Designing a minibinder for a DUF985 domain-containing protein

A tryptophan on a helix is the most distinctive residue of this site on the target, a DUF985 domain-containing protein from Actinomycetes. The rest of the site is mostly loops, mixing nonpolar and acidic side chains.

Target sequence: MSTDPAELDAGRALAQSLQLEPLALEGGRFRRTFTGGGISAILYMLIGSDFSAMHRLGSDEVYFHHQGAPLRLLLIEPTGAAHEVVLGPDVAAGQLPQLHVPGGWWQGSSSAGAWTLVSTVVAPEFSWDDIVLGDRQELTALAPGAAERIGQLTRDEPPR

Starting binder, 92 residues: MKEEFIEILIEASDDPEIRRILEELKSASYEEVKKRFKELWEGNEELKEKLVEAVIRAFKRHGRRIMWRFRVKFSFTARIFQVALERLNEEE

Modelled complex:
């Protein structure tokens, strides 16, 4: 988490330049850039204290880091096995520049700094019928060892 | 919890056709409700708009916290809640 106002302002300016809009259900800002050929793609950005709430898709999703701070993801398998992954450019430090999230896994994320810009590709293409938001208590019961991170990545109200 | 959500929307709706559809859904299975919401969203722009208006009224009446629980529990609410929240956020 970054407290530098200049970095936050740079992130907001980038979001505006890319015409990113709030994603009212999950959080963050996005723009769908392509749908076709069995896939859909978005640019996705987290700024400041915003986060991508825990959710599940039936489709597979691939993340690509582009700019800004690394993205810290929590993944939970349907069985409850939990993984913390860092998407970013520093491979020597163990970061992954690209990440596949299998369909059916729970996923949520936050920026490790002032902002993070990624893209994602979803296959089959995104459908609003496919997204399930994670309930804090149900996910904590599924993966009790990740309870703190689940709490950080779930909301009691819609994002603003 | 499905029946409670449907009742809240019935009470918030001022359109007779939407109310009739929702009354039929009170006793329907989760899968039937999911299918019917998809059909409403995709089939008729006027009915879609009236459903969104009912959701907006329900948010105003019951508050964001209570309505959010339904979003989390029912995946079929995603499209409708997205639009309703965008409009509510613009009003604020």

All structures and outcomes here come from computer models of the interface, not from measurement. Every change is in the binder, and each mutant is compared with the working design, the best so far.

1. What happens with histidine in place of Arg65, leucine in place of Trp68 and tryptophan in place of Gln82? Prediction: The calculation strongly disfavors this mutant and finds no reliable bound arrangement. Arg65 had paired with target Asp156 and Glu157, Trp68 had spanned target Leu25, Leu133 and Asp156 to Pro159, and Gln82 had hydrogen-bonded to the target's Leu25 backbone. Any of these losses could matter.

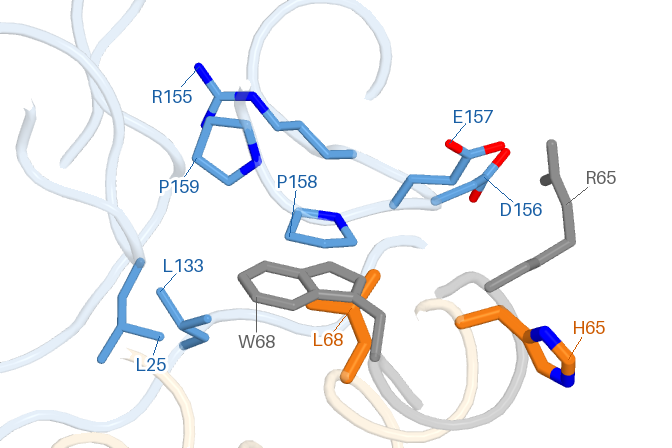
Leucine in place of Trp68 and histidine in place of Arg65, overlaid on the starting pose near target Leu25, Leu133 and Arg155 to Pro159, with old side chains gray, new ones orange and target residues blue. Dashes in these pictures mark polar contacts in a single prediction; the discussion ignores those that don't recur across predictions.

2. What about phenylalanine in place of Lys73 and methionine in place of Phe81? Prediction: Affinity is expected to fall sharply, and the binder's placement is uncertain. Lys73 had formed a salt bridge with target Glu138, which phenylalanine cannot do, while Phe81 had only grazed target Leu25.

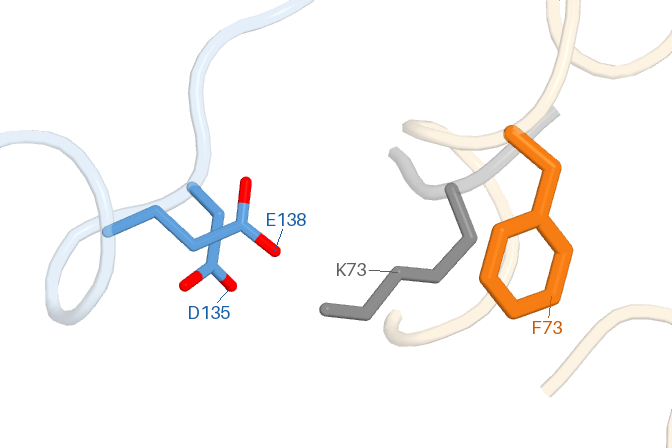
Phenylalanine in place of Lys73, near target Asp135 and Glu138.

3. How does helix 6 take phenylalanine in place of Arg79, methionine in place of Leu85 and aspartate in place of Glu86? Prediction: Together they are predicted to impair binding severely. The old residues met target Trp128, Pro158 and, faintly, Ala24, respectively. Without a dependable model of the new complex, the cause stays open.

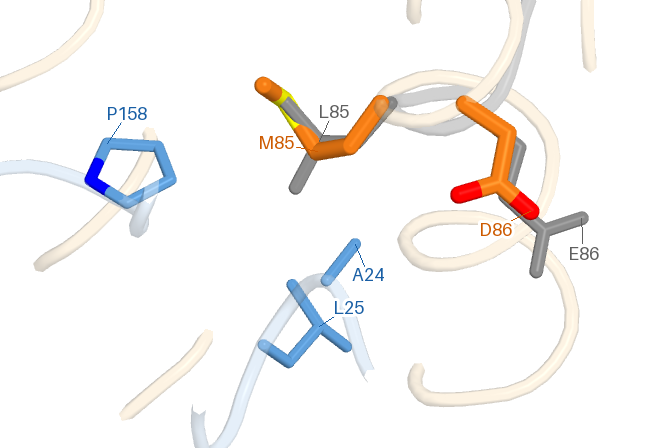
Methionine in place of Leu85 and aspartate in place of Glu86, near target Ala24, Leu25 and Pro158.

4. What does serine in place of Ala78 do? Prediction: It is expected to reduce affinity. Alanine on helix 6 lightly touches target Leu25, Trp128 and Ile131. Serine adds a hydrogen bond to the Ile131 backbone, but this may not repay the cost of moving a hydroxyl from water into nonpolar surroundings.

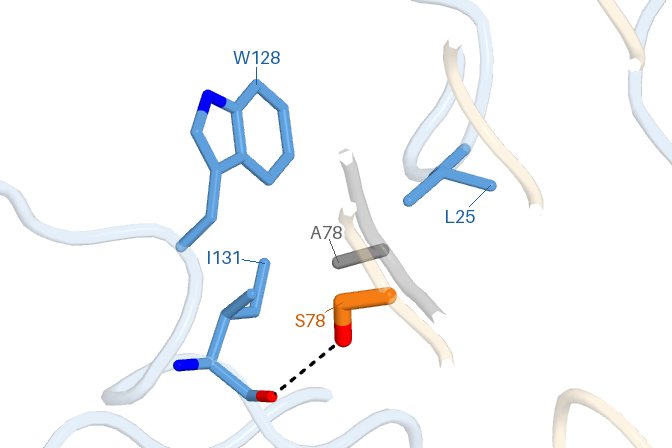
Serine in place of Ala78, near target Leu25, Trp128 and Ile131.

5. What follows from glycine in place of Ala78, glutamate in place of Arg79 and methionine in place of Phe81? Prediction: The mutant is heavily disfavored by the calculation, with no trustworthy fit. Glycine may loosen helix 6, and glutamate may be a poor substitute against target Trp128, whose neighbor Asp129 is also acidic.

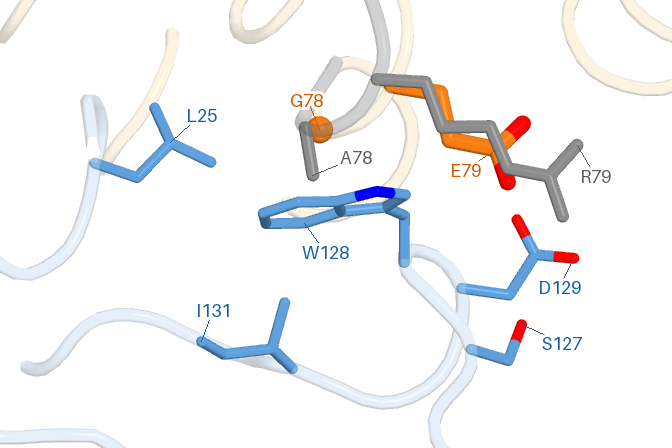
Glutamate in place of Arg79 and glycine in place of Ala78, near target Leu25, Trp128, Asp129 and Ile131.

6. What about isoleucine in place of Arg71? Prediction: It is predicted to improve binding greatly, and this mutant becomes the working design. Arginine on helix 5 lay against target Leu25 and Leu133, and isoleucine keeps the Leu25 contact. Binder Trp68 gains packing with target Arg155, and binder Ser75 hydrogen-bonds to the target's Leu133 backbone, though binder Gln82 loses its hydrogen bond. Removing a charge from beside the leucines probably explains the gain.

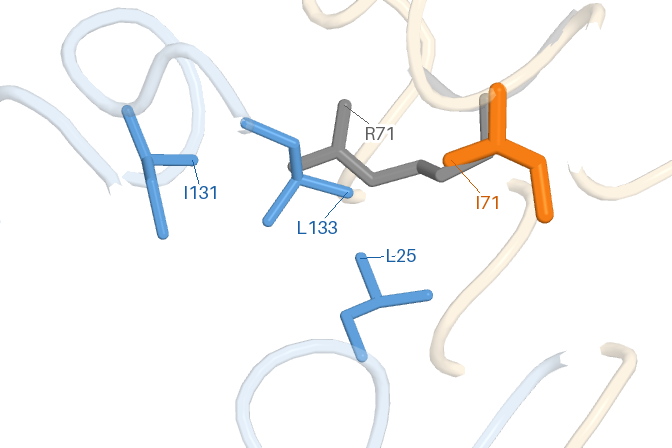
Isoleucine in place of Arg71, near target Leu25, Ile131 and Leu133.

7. What is the effect of glutamine in place of Glu42? Prediction: Expected affinity stays about level, and the change is not kept. Glutamate on helix 3 sits near the like charge of target Asp129, which glutamine only brushes. That repulsion apparently costs little.

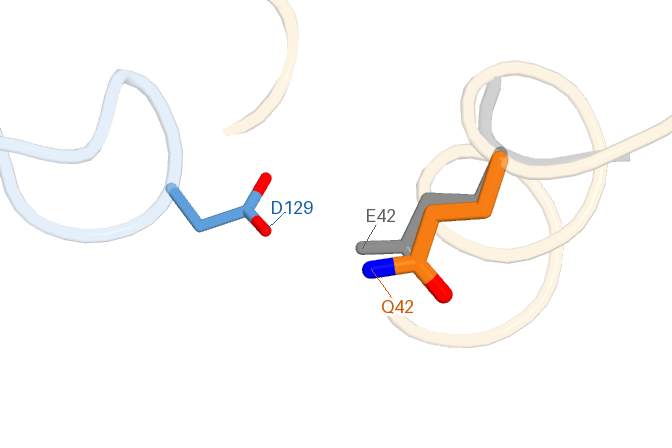
Glutamine in place of Glu42, near target Asp129.

8. How does tyrosine in place of Trp68 fare? Prediction: The calculation has no real preference, so tryptophan stays. Tyrosine still lies along target Arg155 to Pro158, but gives up target Leu25, Leu133, Pro159 and the hydrogen bond to the Arg155 backbone. A smaller aromatic ring seems sufficient.

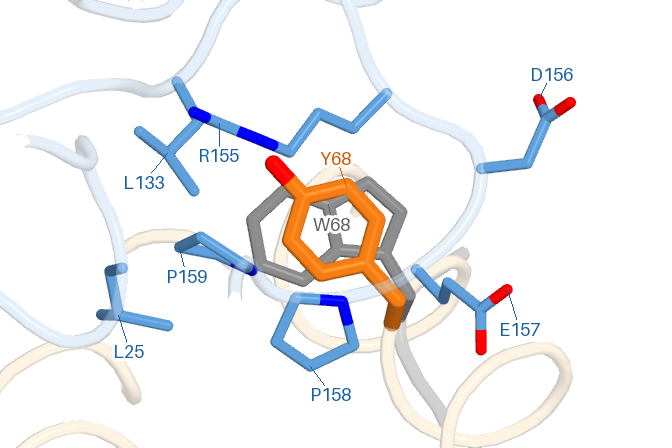
Tyrosine in place of Trp68, near target Leu25, Leu133 and Arg155 to Pro159.

9. What if tyrosine in place of Trp68 comes with tyrosine in place of Ser75? Prediction: The pair is predicted to impair binding. Ser75 rested on target Val132 and bonded to the Leu133 backbone. Tyr75 instead reaches target Leu25, Trp128, Ile131 and Leu133, while binder Gln82 loses contact with Trp128. Since Tyr68 alone is neutral, bulk at position 75 is the likely cause.

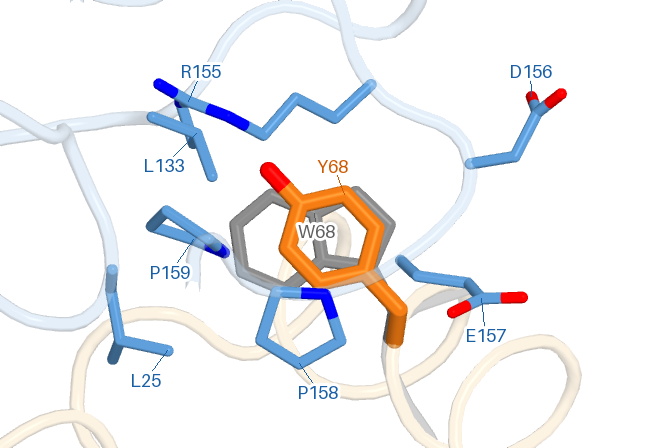
Tyrosine in place of Trp68 in the double mutant, near target Leu25, Leu133 and Arg155 to Pro159.

10. What about arginine in place of Trp68, glutamate in place of Leu85 and valine in place of Asn89? Prediction: A large loss of affinity is expected, and no convincing complex emerges. Trp68 and Leu85 had both covered target Pro158, a nonpolar ring that charges probably suit poorly. Asn89 had only skimmed the target.

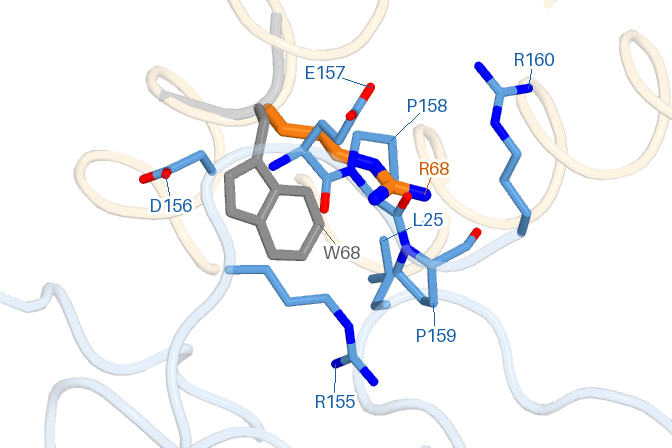
Arginine in place of Trp68, overlaid on the working design's pose near target Leu25 and Arg155 to Arg160.

11. What comes of alanine in place of Glu39 and leucine in place of Ala78? Prediction: Computed binding is essentially unchanged, and neither is kept. Position 39 makes no lasting contact. Leu78 extends alanine's packing from target Trp128 to Leu25, Ile131 and Leu133, but losses elsewhere, including binder Ser75's hydrogen bond, may offset this.

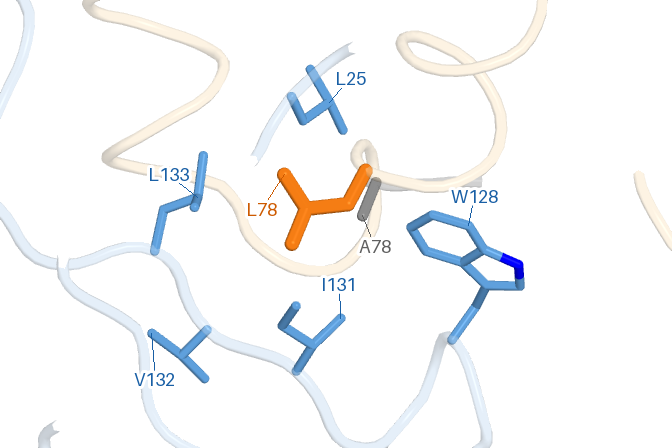
Leucine in place of Ala78, near target Leu25, Trp128, Ile131 and Leu133.

12. What does aspartate in place of Arg64 do? Prediction: It is neither favored nor disfavored by the calculation, so arginine remains. Both residues touch target Pro158 from helix 5. Aspartate turns a repulsion with target Arg160 into a salt bridge but sits near acidic target Glu157, and binder Ser75, Ala78 and Gln82 lose contacts. These effects may cancel.

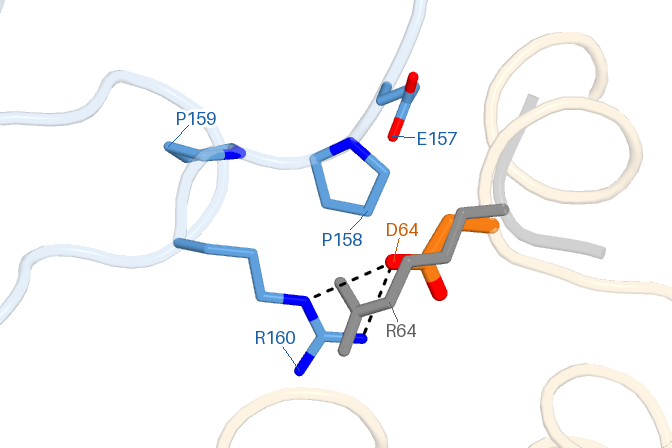
Aspartate in place of Arg64, near target Glu157 to Arg160.

13. How about leucine in place of Arg79 and lysine in place of Leu85? Prediction: Binding is predicted to be greatly impaired. Leu79 still lies against target Trp128, but Lys85 gives up the packing with target Pro158. Binder Ile71 also leaves target Leu25, and binder Glu92 loses its salt bridge to target Arg160. The charge at position 85 is a plausible cause, though not isolated here.

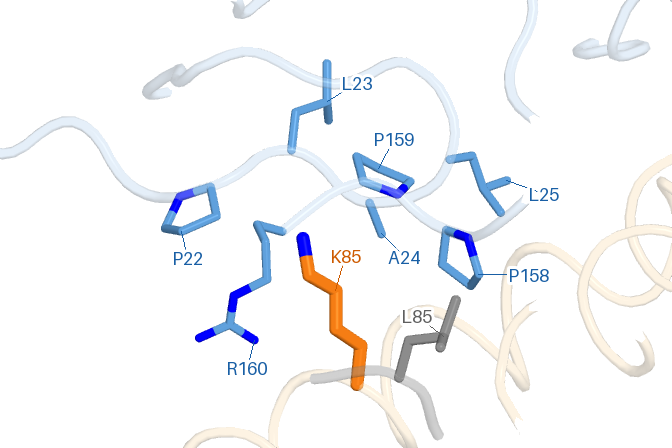
Lysine in place of Leu85, near target Ala24 and Pro158 to Arg160.

14. What happens with proline in place of Val72, alanine in place of Glu86 and glutamine in place of Asn89? Prediction: The calculation strongly disfavors the mutant and cannot place it reliably. Val72 had rested against target Leu133 and Asp135, while the other two had little contact. Proline lacks a backbone amide hydrogen and may distort helix 5.

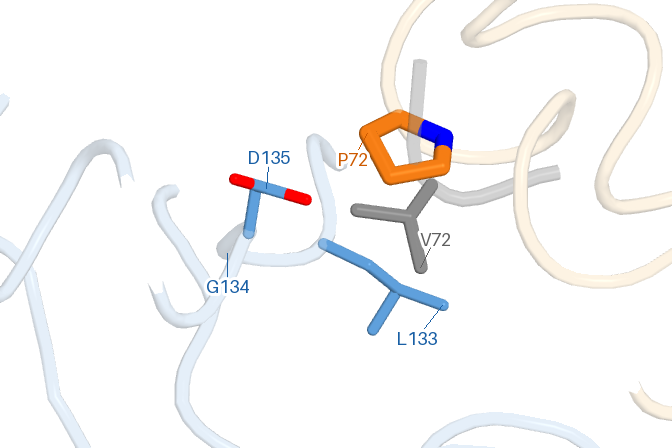
Proline in place of Val72, near target Leu133 to Asp135.

15. How does glutamate in place of Arg64 fare? Prediction: It is expected to reduce affinity. Glutamate pairs with target Arg160, touches Pro158 and sits near Glu157, as aspartate does, with the same losses elsewhere. The contacts do not explain why the longer acid fares worse.

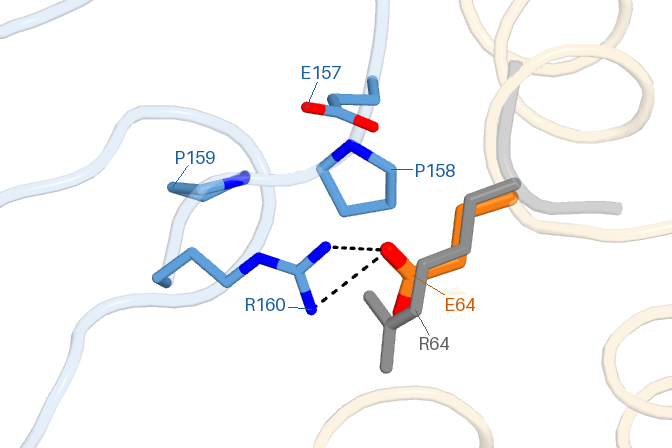
Glutamate in place of Arg64, near target Glu157 to Arg160.

16. What about histidine in place of Arg79 and methionine in place of Phe81? Prediction: The pair is expected to enhance affinity, and both enter the working design. Histidine keeps arginine's packing against target Trp128 and adds a hydrogen bond to it. Flexible methionine settles against target Leu25, which phenylalanine hardly reached, and binder Leu85 gains contact with target Ala24. Either change, or both, may be responsible.

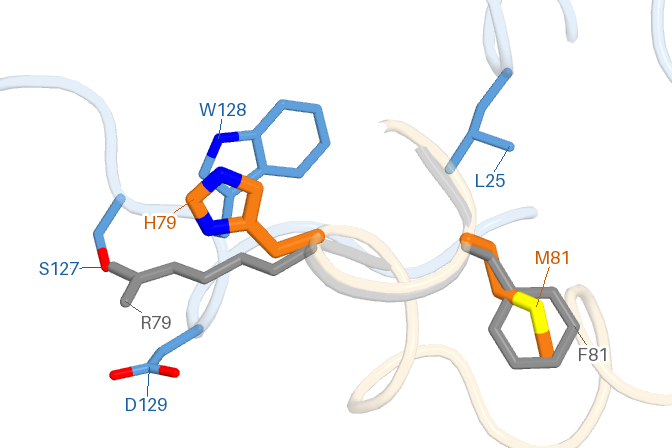
Histidine in place of Arg79 and methionine in place of Phe81, near target Leu25 and Trp128.

17. What is the effect of aspartate in place of Leu85? Prediction: This single change is predicted to impair binding severely. Leucine bridges target Ala24 and Pro158, whereas aspartate scarcely reaches Pro158 and Pro159, and binder Gln82 loses its packing with target Leu25. This supports a need for nonpolar bulk at position 85.

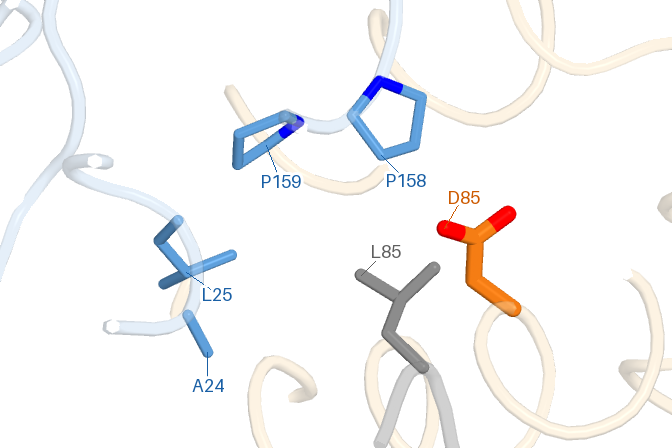
Aspartate in place of Leu85, near target Ala24, Leu25, Pro158 and Pro159.

18. What follows from leucine in place of Lys2, arginine in place of Lys38 and alanine in place of Ile71? Prediction: The mutant is favored by the calculation and becomes the working design. Position 2 has no lasting contact, Arg38 loses lysine's salt bridge to target Asp129, and Ala71 only grazes target Leu25 and Leu133. Binder Trp68 regains contact with target Pro159, but binder Lys73, Ser75 and Ala78 lose interactions, so the contacts do not readily explain the gain.

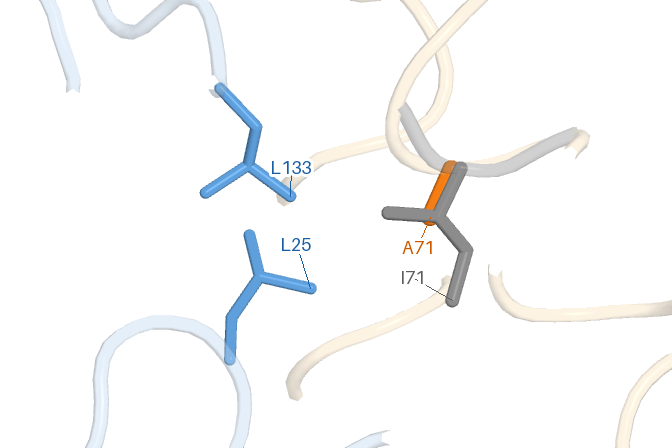
Alanine in place of Ile71, near target Leu25 and Leu133.

The best design overall is mutant 18, which differs from the start by Leu2, Arg38, Ala71, His79 and Met81. It is predicted to bind far better than the starting binder, and its interface is modelled with confidence.

Final sequence: MLEEFIEILIEASDDPEIRRILEELKSASYEEVKKRFRELWEGNEELKEKLVEAVIRAFKRHGRRIMWRFAVKFSFTAHIMQVALERLNEEE

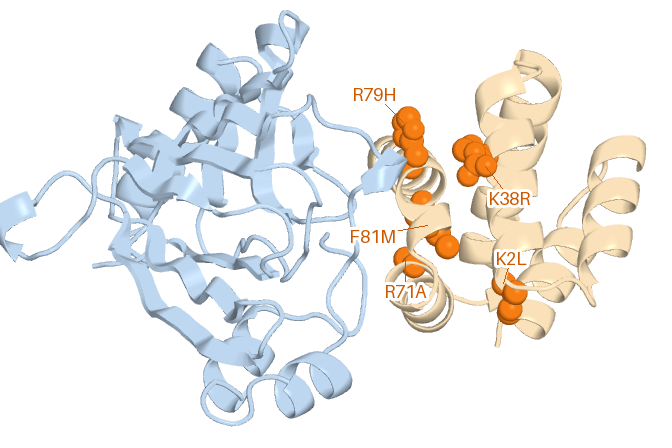
The final complex, with the target pale blue, the binder pale orange and side chains that differ from the start as orange spheres.

What does this target want from a binder? The predictions favor helices 5 and 6 covering target Leu25, Trp128, Leu133 and Pro158 with mostly uncharged side chains. On the binder, that means an aromatic ring at 68, leucine at 85, and a nonpolar residue such as isoleucine or alanine at 71. Histidine at 79 and methionine at 81 are favored as a pair. Binder Val72 and Gln82 add packing, with Gln82 also bonding to the target's backbone, while binder Arg65 and Glu92 pair with target Asp156 and Arg160, though none of these four is tested alone.

The predictions argue against charge at 85, arginine at 71, serine at 78 and glutamate at 64. Less certainly, because they come in combinations, they also discourage a bulky residue at 75, proline at 72 and a nonaromatic residue at 68. An added hydrogen bond or salt bridge does not by itself ensure better predicted binding.